# Mutating an antibody Fv against an AbrB family transcriptional regulator

The target, an AbrB family transcriptional regulator from Oscillospiraceae, or possibly one domain of it: MKHKIIDLTEPDNGCEGYQEGEEPTVTLTLDDGRRILVPDMTAYKMGWDTGAEISDEDIEKYTREA

The starting Fv, with heavy-chain and light-chain variable domains: VH: QVQLVESGGGLVKPGGSLRLSCAASGFTLSNFLMTWIRQAPGQGLEWVSYINAVDDETYYADSVKGRFTISRDNAKNSLFLQMNSLRVEDTAVYYCARDIRFGSPYVWGQGTTVTVSS VL: DIQMTQSPSSLSASVGDRVTITCRASQSVRRYLNWYQQKPGKAPKLLIYAAKKLQSGVPSRFSGSGSGTDFTLTISSLQPEDFATYYCQQSPYGSPWTFGQGTRLEIK

A model of the two together, with the target as the first chain:
């Protein structure tokens, strides 16, 4: 099953807020109201941005703990 | 205290080879998309290559494809550009840069100069 | 490849002026469009990414607008330190990135 991405939100801290070894992430807001954290590079490669879709399989695989 | 330092530039004859290095400190290089961007004297910026953080997939500008190879060594926290079959038009300052997001290089080194001349 | 065309190639302006630089992509880059400032002898500095997002530490007089093919960088009130060359750069994943040819902003 796929969900539409209605917003992509970046952390307030930009690149300067990342610690050494910290994985950069973005927040995707889905059409069912969920907000999920995914790696920046994965979102970029997969095209996960406003108006795109993300599958349940990809949500399970790539969601990070806040 | 995030920093990138390029090295390995120099003078080389056409057809020769150079290997550029870019040492990263203050962050884990393998977590970020990394890129090489060059600028010929008095000219604009030209993207050369990038390597992604997910599966090390690489992309090259048409002008360098088949001659240049981007790579990284995670143990050394370093990025490399192997440049073969160099041409006069490859003469430039070469910058190493770290992407912040979505292909937007933010952390740049000071550059290293490559001069290809007979 | 996606070509980027900047306008104008050069511009003279006075401190306090509002300055607008445009960038056109040969095909849609959605919002994957960045703006850089470069001063002589220095590496470029990222100002704006994702068409509109102001990079941390960049003054609020800089703003970006547009999506798809047409993009604009605006400096609302020019300061002495803003005289530089400005570049746009497109960055959709999976294809070559390209820069515009640059816009040189000079003191009138």
């Amino acid at each position: 099953m796929k969900h539409k991405i209605i917003d992509l939100t970046e952390p307030d801290n930009g690149c300067e807020g990342y610690q050494e070894g910290e994985e950069p992430t973005v927040t995707l807001t889905l059409d069912d109201g969920r907000r999920i954290l995914v790696p920046d590079m994965t979102a970029y490669k997969m095209g996960w941005d406003t108006g795109a879709e993300i599958s349940d399989e990809d949500i399970e695989k790539y969601t990070r703990e806040a | 205290q995030v920093q990138l330092v390029e090295s390995g530039g120099g003078l080389v004859k056409p057809g020769g080879s150079l290997r550029l290095s870019c040492a990263a400190s203050g962050f884990t290089l393998s977590n970020f998309l990394m890129t090489w961007i060059r600028q010929a004297p008095g000219q604009g910026l030209e993207w050369v290559s990038y390597i992604n953080a997910v599966d090390d997939e690489t992309y090259y500008a048409d002008s360098v494809k088949g001659r240049f190879t981007i790579s990284r060594d995670n143990a050394k926290n370093s990025l490399f550009l192997q440049m073969n079959s160099l041409r006069v038009e490859d003469t430039a300052v070469y910058y190493c840069a770290r992407d912040i997001r979505f292909g937007s290089p933010y952390v740049w080194g000071q550059g290293t100069t490559v001069t290809v001349s007979s | 490849d996606i070509q980027m065309t900047q306008s104008p190639s050069s511009l003279s302006a006075s401190v306090g002026d509002r300055v607008t630089i445009t960038c056109r992509a040969s095909q849609s880059v959605r919002r994957y469009l960045n703006w850089y400032q470069q001063k002589p002898g220095k590496a470029p500095k990222l100002l704006i990414y994702a068409a509109k997002k102001l990079q941390s530490g960049v003054p609020s007089r800089f703003s970006g607008s547009g999506s798809g093919t047409d993009f604009t960088l605006t400096i609302s009130s020019l300061q002495p330190e803003d005289f530089a060359t400005y570049y746009c750069q497109q960055s959709p994943y999976g294809s070559p990135w390209t820069f515009g040819q640059g816009t040189r902003l000079e003191i009138k």

Residues are numbered sequentially along each chain, without an antibody numbering scheme. Nothing here is measured: every structure and every effect on binding is a prediction.

The site combines a helical stretch of the target, D40 to K45, with acidic loops. In the starting model, target M41 lies against heavy-chain L33 and CDR-H2, while target Y44 is surrounded by heavy-chain L33 and F102 and light-chain Y32, S91, Y93 and W97. CDR-H3 reaches toward target E10, P11, G14, C15 and Y18. Salt bridges join heavy-chain D55 and E57 to target K45, and light-chain R31 and K53 to target D49 and E10, respectively.

Each round mutates the baseline, the best design so far, and is judged against it.

## Round 1: light-chain S91G and Y93S

What this variant does to predicted binding is reduce it sharply. In the baseline's CDR-L3, the S91 backbone hydrogen-bonds to target Y44, and Y93 lies against target M41, Y44 and K45. The variant cannot be placed reliably, so its contacts are unknown. Removing a ring and loosening the loop could both hurt, but the mutations cannot be separated. Neither is kept.

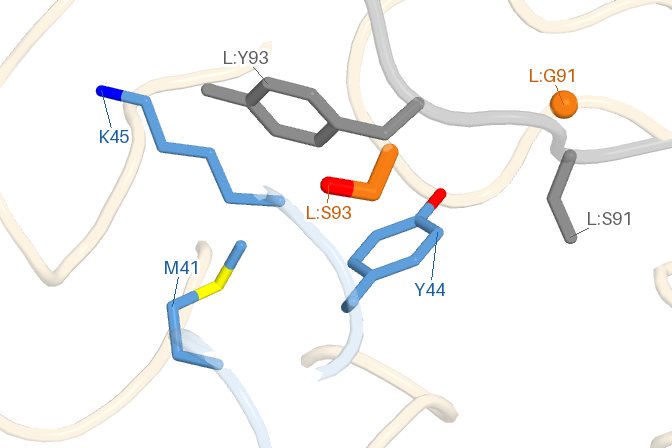
Light-chain S91G and Y93S laid onto the baseline pose near target M41, Y44 and K45, with old side chains gray, new ones orange and target residues blue. These views use one predicted model apiece and draw its polar contacts as dashes; the description keeps to bonds found in a majority of the models.

## Round 2: heavy-chain T28S and D99T

This pair is a predicted gain for binding. In CDR-H1, T28 hydrogen-bonds to the backbone of target G21, which S28 only grazes. In CDR-H3, D99 has no persistent target contact, and T99 brushes target M41. Nearby, heavy-chain R101 picks up target V26, while F102 eases away from target L8 and Y44.

These contacts do not explain the gain. Shedding a negative charge near an acidic target may help, though neither mutation is tried alone. Both enter the baseline.

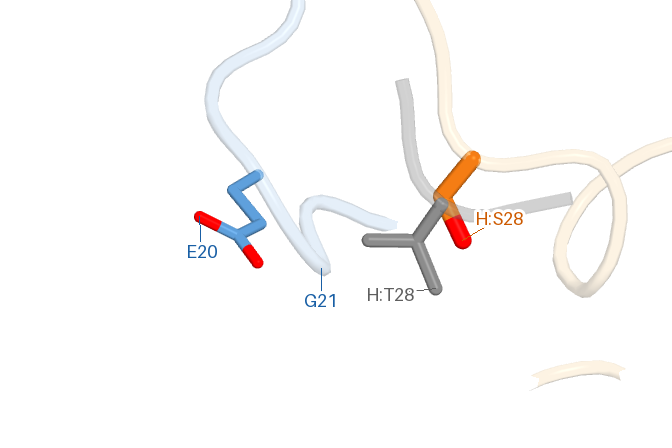
Heavy-chain T28S beside target E20 and G21.

## Round 3: heavy-chain G103E and light-chain R30K

It would seem that these mutations leave predicted affinity much lower. In the baseline, G103 in CDR-H3 just reaches target Y44, and R30 in CDR-L1 skims target G47 and D49. No trustworthy binding mode emerges for the variant. Lysine preserves the charge, whereas glutamate adds bulk and charge where there is no side chain, so G103E is the likelier, though unproven, culprit. The baseline stands.

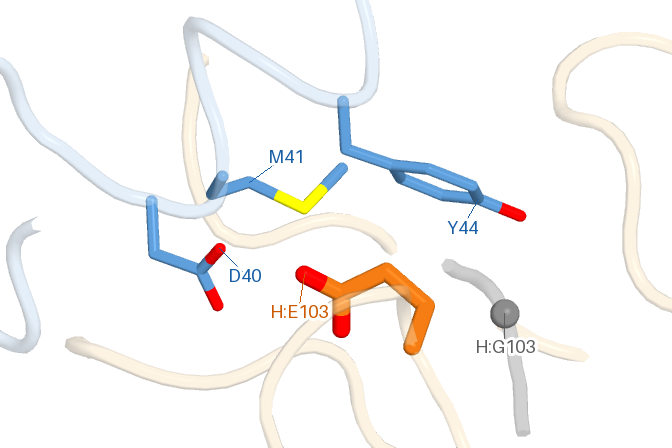
Heavy-chain G103E with target D40, M41 and Y44.

## Round 4: light-chain Y93V

For this variant, the computed result is a large loss relative to the baseline. Valine still contacts target Y44 and K45, as tyrosine does, and light-chain Y32 even gains a hydrogen bond to target D49. The difference presumably lies in the quality of the packing, since a short, branched side chain cannot offer the broad face of a ring. Y93 stays.

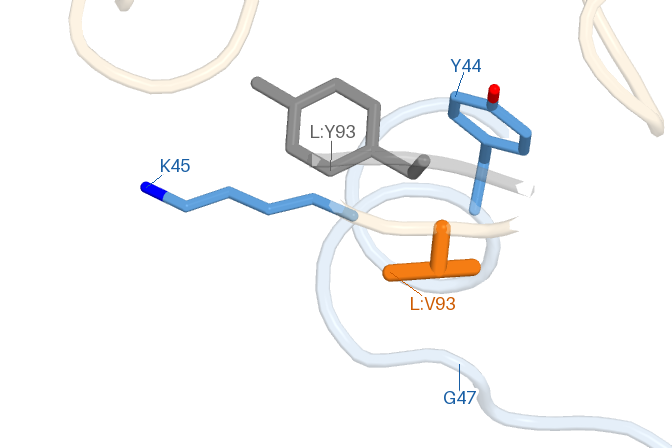
Light-chain Y93V near target Y44, K45 and G47.

## Round 5: heavy-chain F102L and light-chain Y32H

What this pair produces is much weaker predicted binding. F102 lightly touches target L8, E10, Y44 and D49, and leucine retains only the last two. In CDR-L1, Y32 grazes target D49, whereas histidine settles against target Y44. Light-chain K53 also loses its packing and salt bridge with target E10. Shrinking both side chains may leave this flank poorly supported, but the blame cannot be divided. Both are discarded.

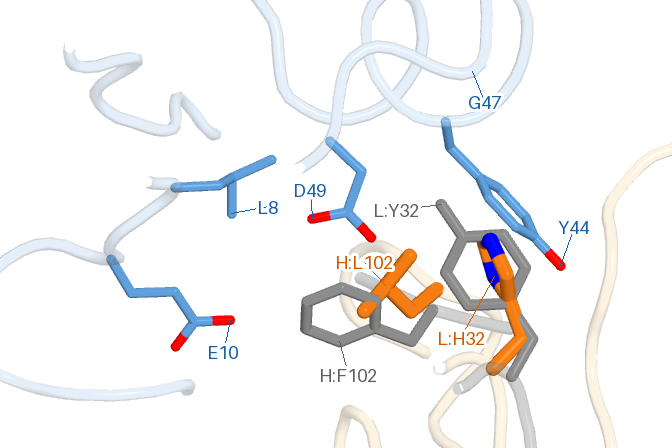
Heavy-chain F102L and light-chain Y32H among target L8, E10, Y44, G47 and D49.

## Round 6: heavy-chain R101Y

This substitution improves predicted binding. The CDR-H3 arginine lies against target E10, P11, V26 and D40, forming salt bridges with both acids. Tyrosine gives up those bridges but keeps the packing, extends it to target G14 and C15, and hydrogen-bonds to target Y18. Its backbone also bonds to target D40.

Elsewhere, heavy-chain F102 regains target L8, and light-chain R31 engages target D7 and the L8 backbone, although heavy-chain N31 loses its bond to target G21. Despite the surrounding acids, this pocket apparently rewards a ring that fills it more than a complementary charge. R101Y is carried forward.

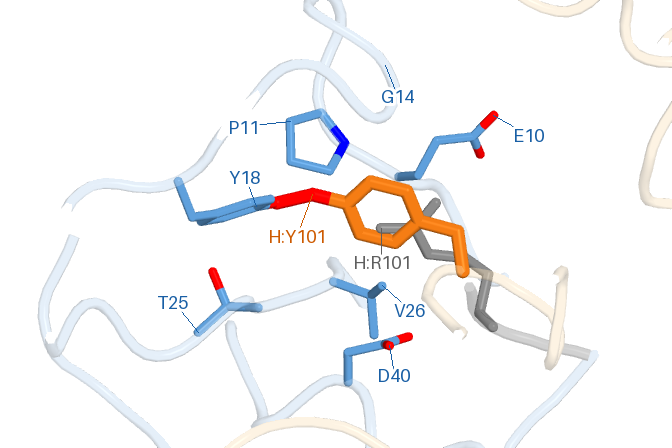
Heavy-chain R101Y amid target E10, P11, G14, Y18, T25, V26 and D40.

## Round 7: light-chain Y32F

Y32F is a large loss for modelled binding. In the current baseline, Y32 rests on target Y44 and hydrogen-bonds to target D49. Phenylalanine, lacking the hydroxyl, merely leans against D49. Heavy-chain F102 gains contact with target A43, Y44 and D49, but light-chain R31 loses target D7 and L8, and light-chain Y49 loses its hydrogen bond to target E10.

The hydroxyl probably helps hold this polar network in register, with tyrosine's reach mattering too, as the histidine variant also fares badly. Y32 remains.

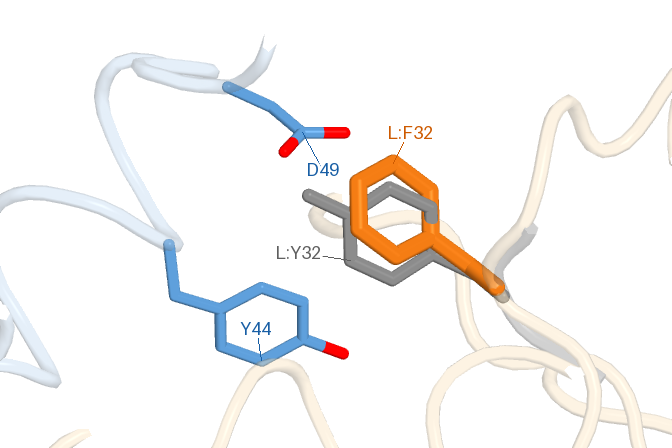
Light-chain Y32F beside target Y44 and D49.

## Round 8: light-chain R31K and Y49L

It would seem that this pair leaves computed affinity lower. Lysine preserves R31's links to target D7 and the L8 backbone, but not its salt bridge to target D49. At framework position 49, leucine still touches target E10 but cannot hydrogen-bond to it.

Heavy-chain N31 and Y50 gain contacts, while heavy-chain Y101 loses target G14, C15 and Y18. Either the missing polar bonds or the looser CDR-H3 fit could account for the decline. Neither mutation is retained.

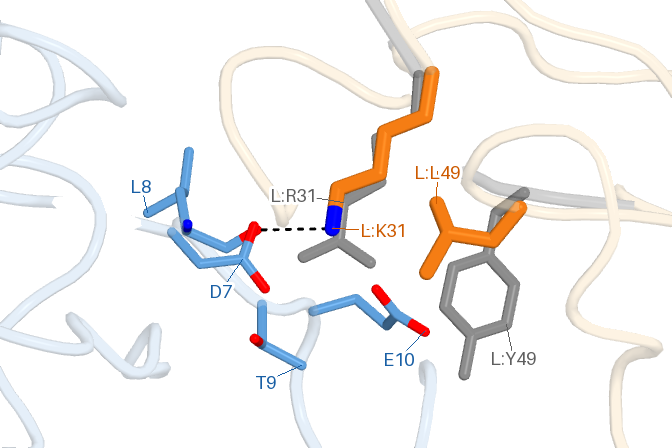
Light-chain R31K and Y49L near target D7, L8, T9 and E10, with the old binder laid onto the new pose.

## Round 9: heavy-chain G26F and light-chain Y93M

Here the predicted result is a steep loss relative to the baseline. G26 in CDR-H1 skirts target Y18, Q19 and E20, and phenylalanine only brushes the last two. Methionine at 93 keeps target Y44 but trades K45 for G47, while heavy-chain D55 gains packing against target K45. The outcome fits a preference for a ring at 93, as with valine, though replacing the glycine may also cost something. The baseline is unchanged.

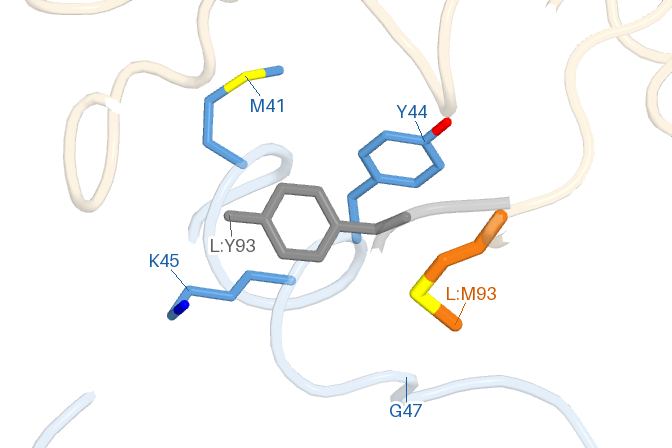
Light-chain Y93M with target M41, Y44, K45 and G47.

## Round 10: heavy-chain F27L and V54I

What these mutations produce is tighter predicted binding. F27 in CDR-H1 only grazes target Y18 and E20, and leucine makes no lasting contact. In CDR-H2, V54 meets target M41 and K45, and isoleucine adds T42. An extra carbon covering more of the helix is a plausible explanation, but a contribution from F27L cannot be excluded. Both join the baseline.

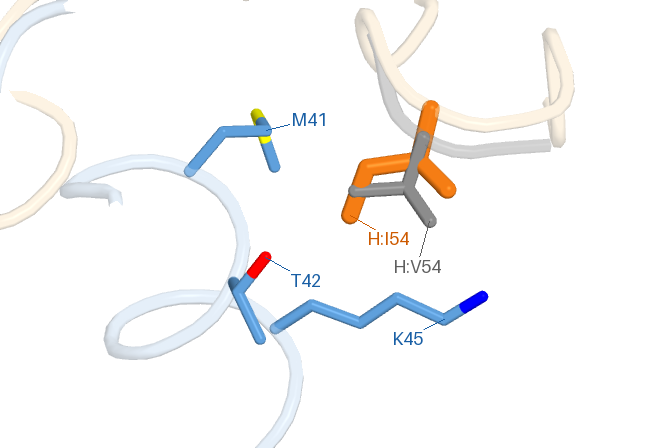
Heavy-chain V54I against target M41, T42 and K45.

## Round 11: heavy-chain A53G and G103D

This variant greatly reduces predicted binding. In the baseline, A53 in CDR-H2 contacts target M41, and G103 sits just within reach of target Y44. The variant's placement is too uncertain to read contacts from. It loses a methyl group beside the methionine and adds a carboxylate near the tyrosine, and either could be costly. Both are dropped.

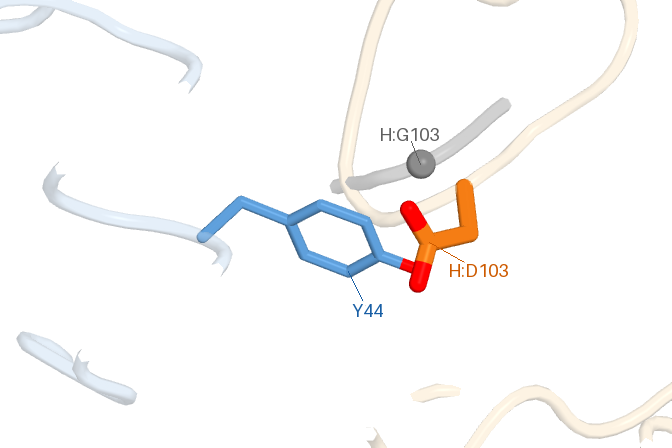
Heavy-chain G103D near target Y44, with the variant laid onto the baseline pose.

## Round 12: heavy-chain G103D

On its own, G103D is a large predicted loss for binding. Aspartate presses against target Y44, which glycine only grazes, but the complex adopts a different pose. This suggests that the original arrangement cannot accommodate the side chain, or needs glycine's backbone freedom. G103D is thus enough to account for the previous round's loss, leaving the effect of A53G unknown. G103 stays.

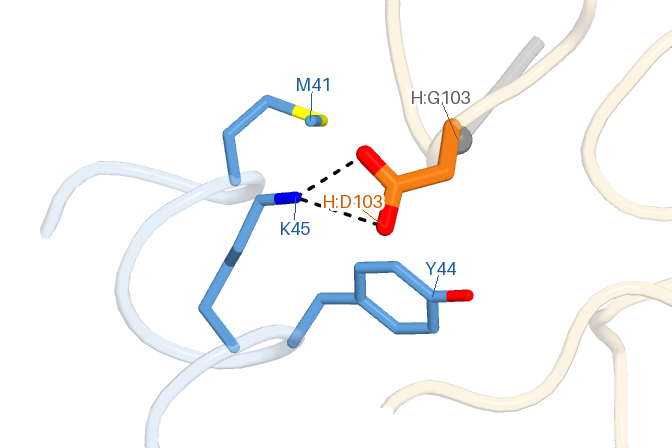
Heavy-chain G103D with target M41, Y44 and K45, the old binder laid onto the new pose.

## Round 13: heavy-chain L33R and G103A

It would seem that this pair leaves modelled affinity far lower. L33 in CDR-H1 spans target M41 and Y44, whereas arginine retains only M41. Alanine at 103 loses glycine's light touch on target Y44. Heavy-chain A53 and I54 also part from target M41, and I54 from T42.

A long, charged side chain likely disrupts this hydrophobic patch, but alanine may hurt as well, since every variant that replaces G103 does poorly. Neither is kept.

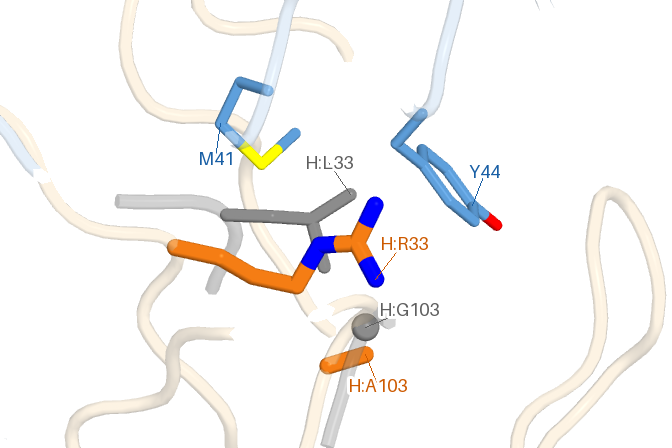
Heavy-chain L33R and G103A around target M41 and Y44.

## Round 14: heavy-chain F102Y

For F102Y, the computed result is approximate parity with the baseline. Phenylalanine rests on target L8. Tyrosine keeps that contact, extends to target E10, and hydrogen-bonds to both E10 and the L8 backbone. Heavy-chain N31 also recovers its bond to target G21. The new bonds may simply repay the cost of taking the hydroxyl out of water. The baseline keeps F102.

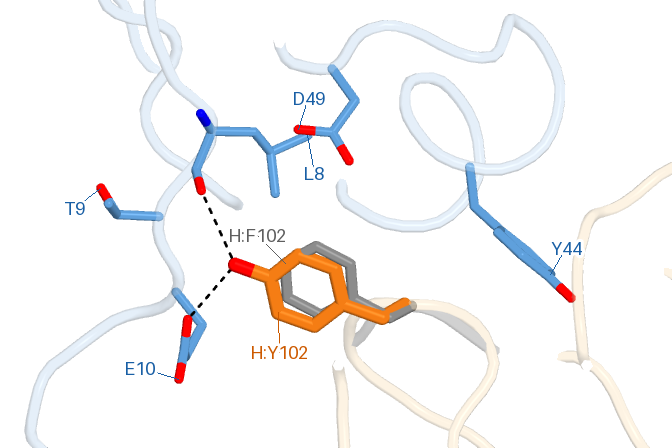
Heavy-chain F102Y among target L8, T9, E10, Y44 and D49.

## Round 15: light-chain S91D

What S91D produces is far weaker predicted binding. The backbone hydrogen bond to target Y44 survives, and heavy-chain N31 gains one to target G21, but light-chain R31 loses target D7 and the L8 backbone. A carboxylate is probably unwelcome in the close packing around target Y44, on an already acidic protein. S91 is retained.

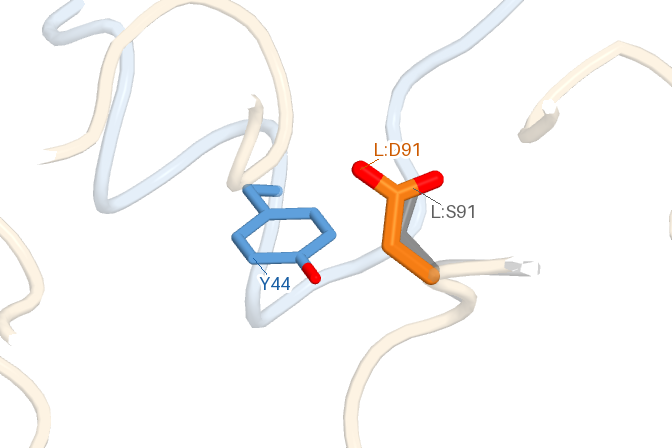
Light-chain S91D beside target Y44.

## The final design

The best design overall comes from round 10 and carries heavy-chain F27L, T28S, V54I, D99T and R101Y, with the light chain unchanged. It is predicted to bind far better than the starting Fv, and its interface is modelled with confidence.

Its sequence: VH: QVQLVESGGGLVKPGGSLRLSCAASGLSLSNFLMTWIRQAPGQGLEWVSYINAIDDETYYADSVKGRFTISRDNAKNSLFLQMNSLRVEDTAVYYCARTIYFGSPYVWGQGTTVTVSS VL: DIQMTQSPSSLSASVGDRVTITCRASQSVRRYLNWYQQKPGKAPKLLIYAAKKLQSGVPSRFSGSGSGTDFTLTISSLQPEDFATYYCQQSPYGSPWTFGQGTRLEIK

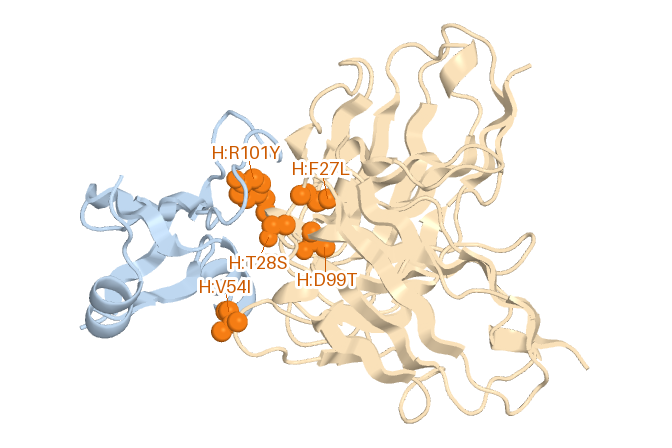
The final complex, with the target pale blue, the binder pale orange and the side chains that differ from the start as orange spheres.

## What this target wants from a binder

The predictions favor close, uncharged packing around target M41 and Y44, supplied by heavy-chain L33 and A53 and light-chain Y93 and W97, with the light-chain S91 backbone bonding to Y44. Isoleucine suits heavy-chain 54, though it is only tried with a partner mutation. In CDR-H3, they favor tyrosine over arginine at 101, either phenylalanine or tyrosine at 102, and glycine at 103.

Around that core, the favored designs meet the target's charges with polar side chains: light-chain R31 for target D7 and D49, light-chain Y32 for target D49, light-chain Y49 and K53 for target E10, and heavy-chain D55 for target K45.

The models argue against acids at heavy-chain 103 or light-chain 91, against losing the ring at light-chain 93, and against removing the hydroxyl of light-chain Y32. An added hydrogen bond alone is no assurance of better predicted binding.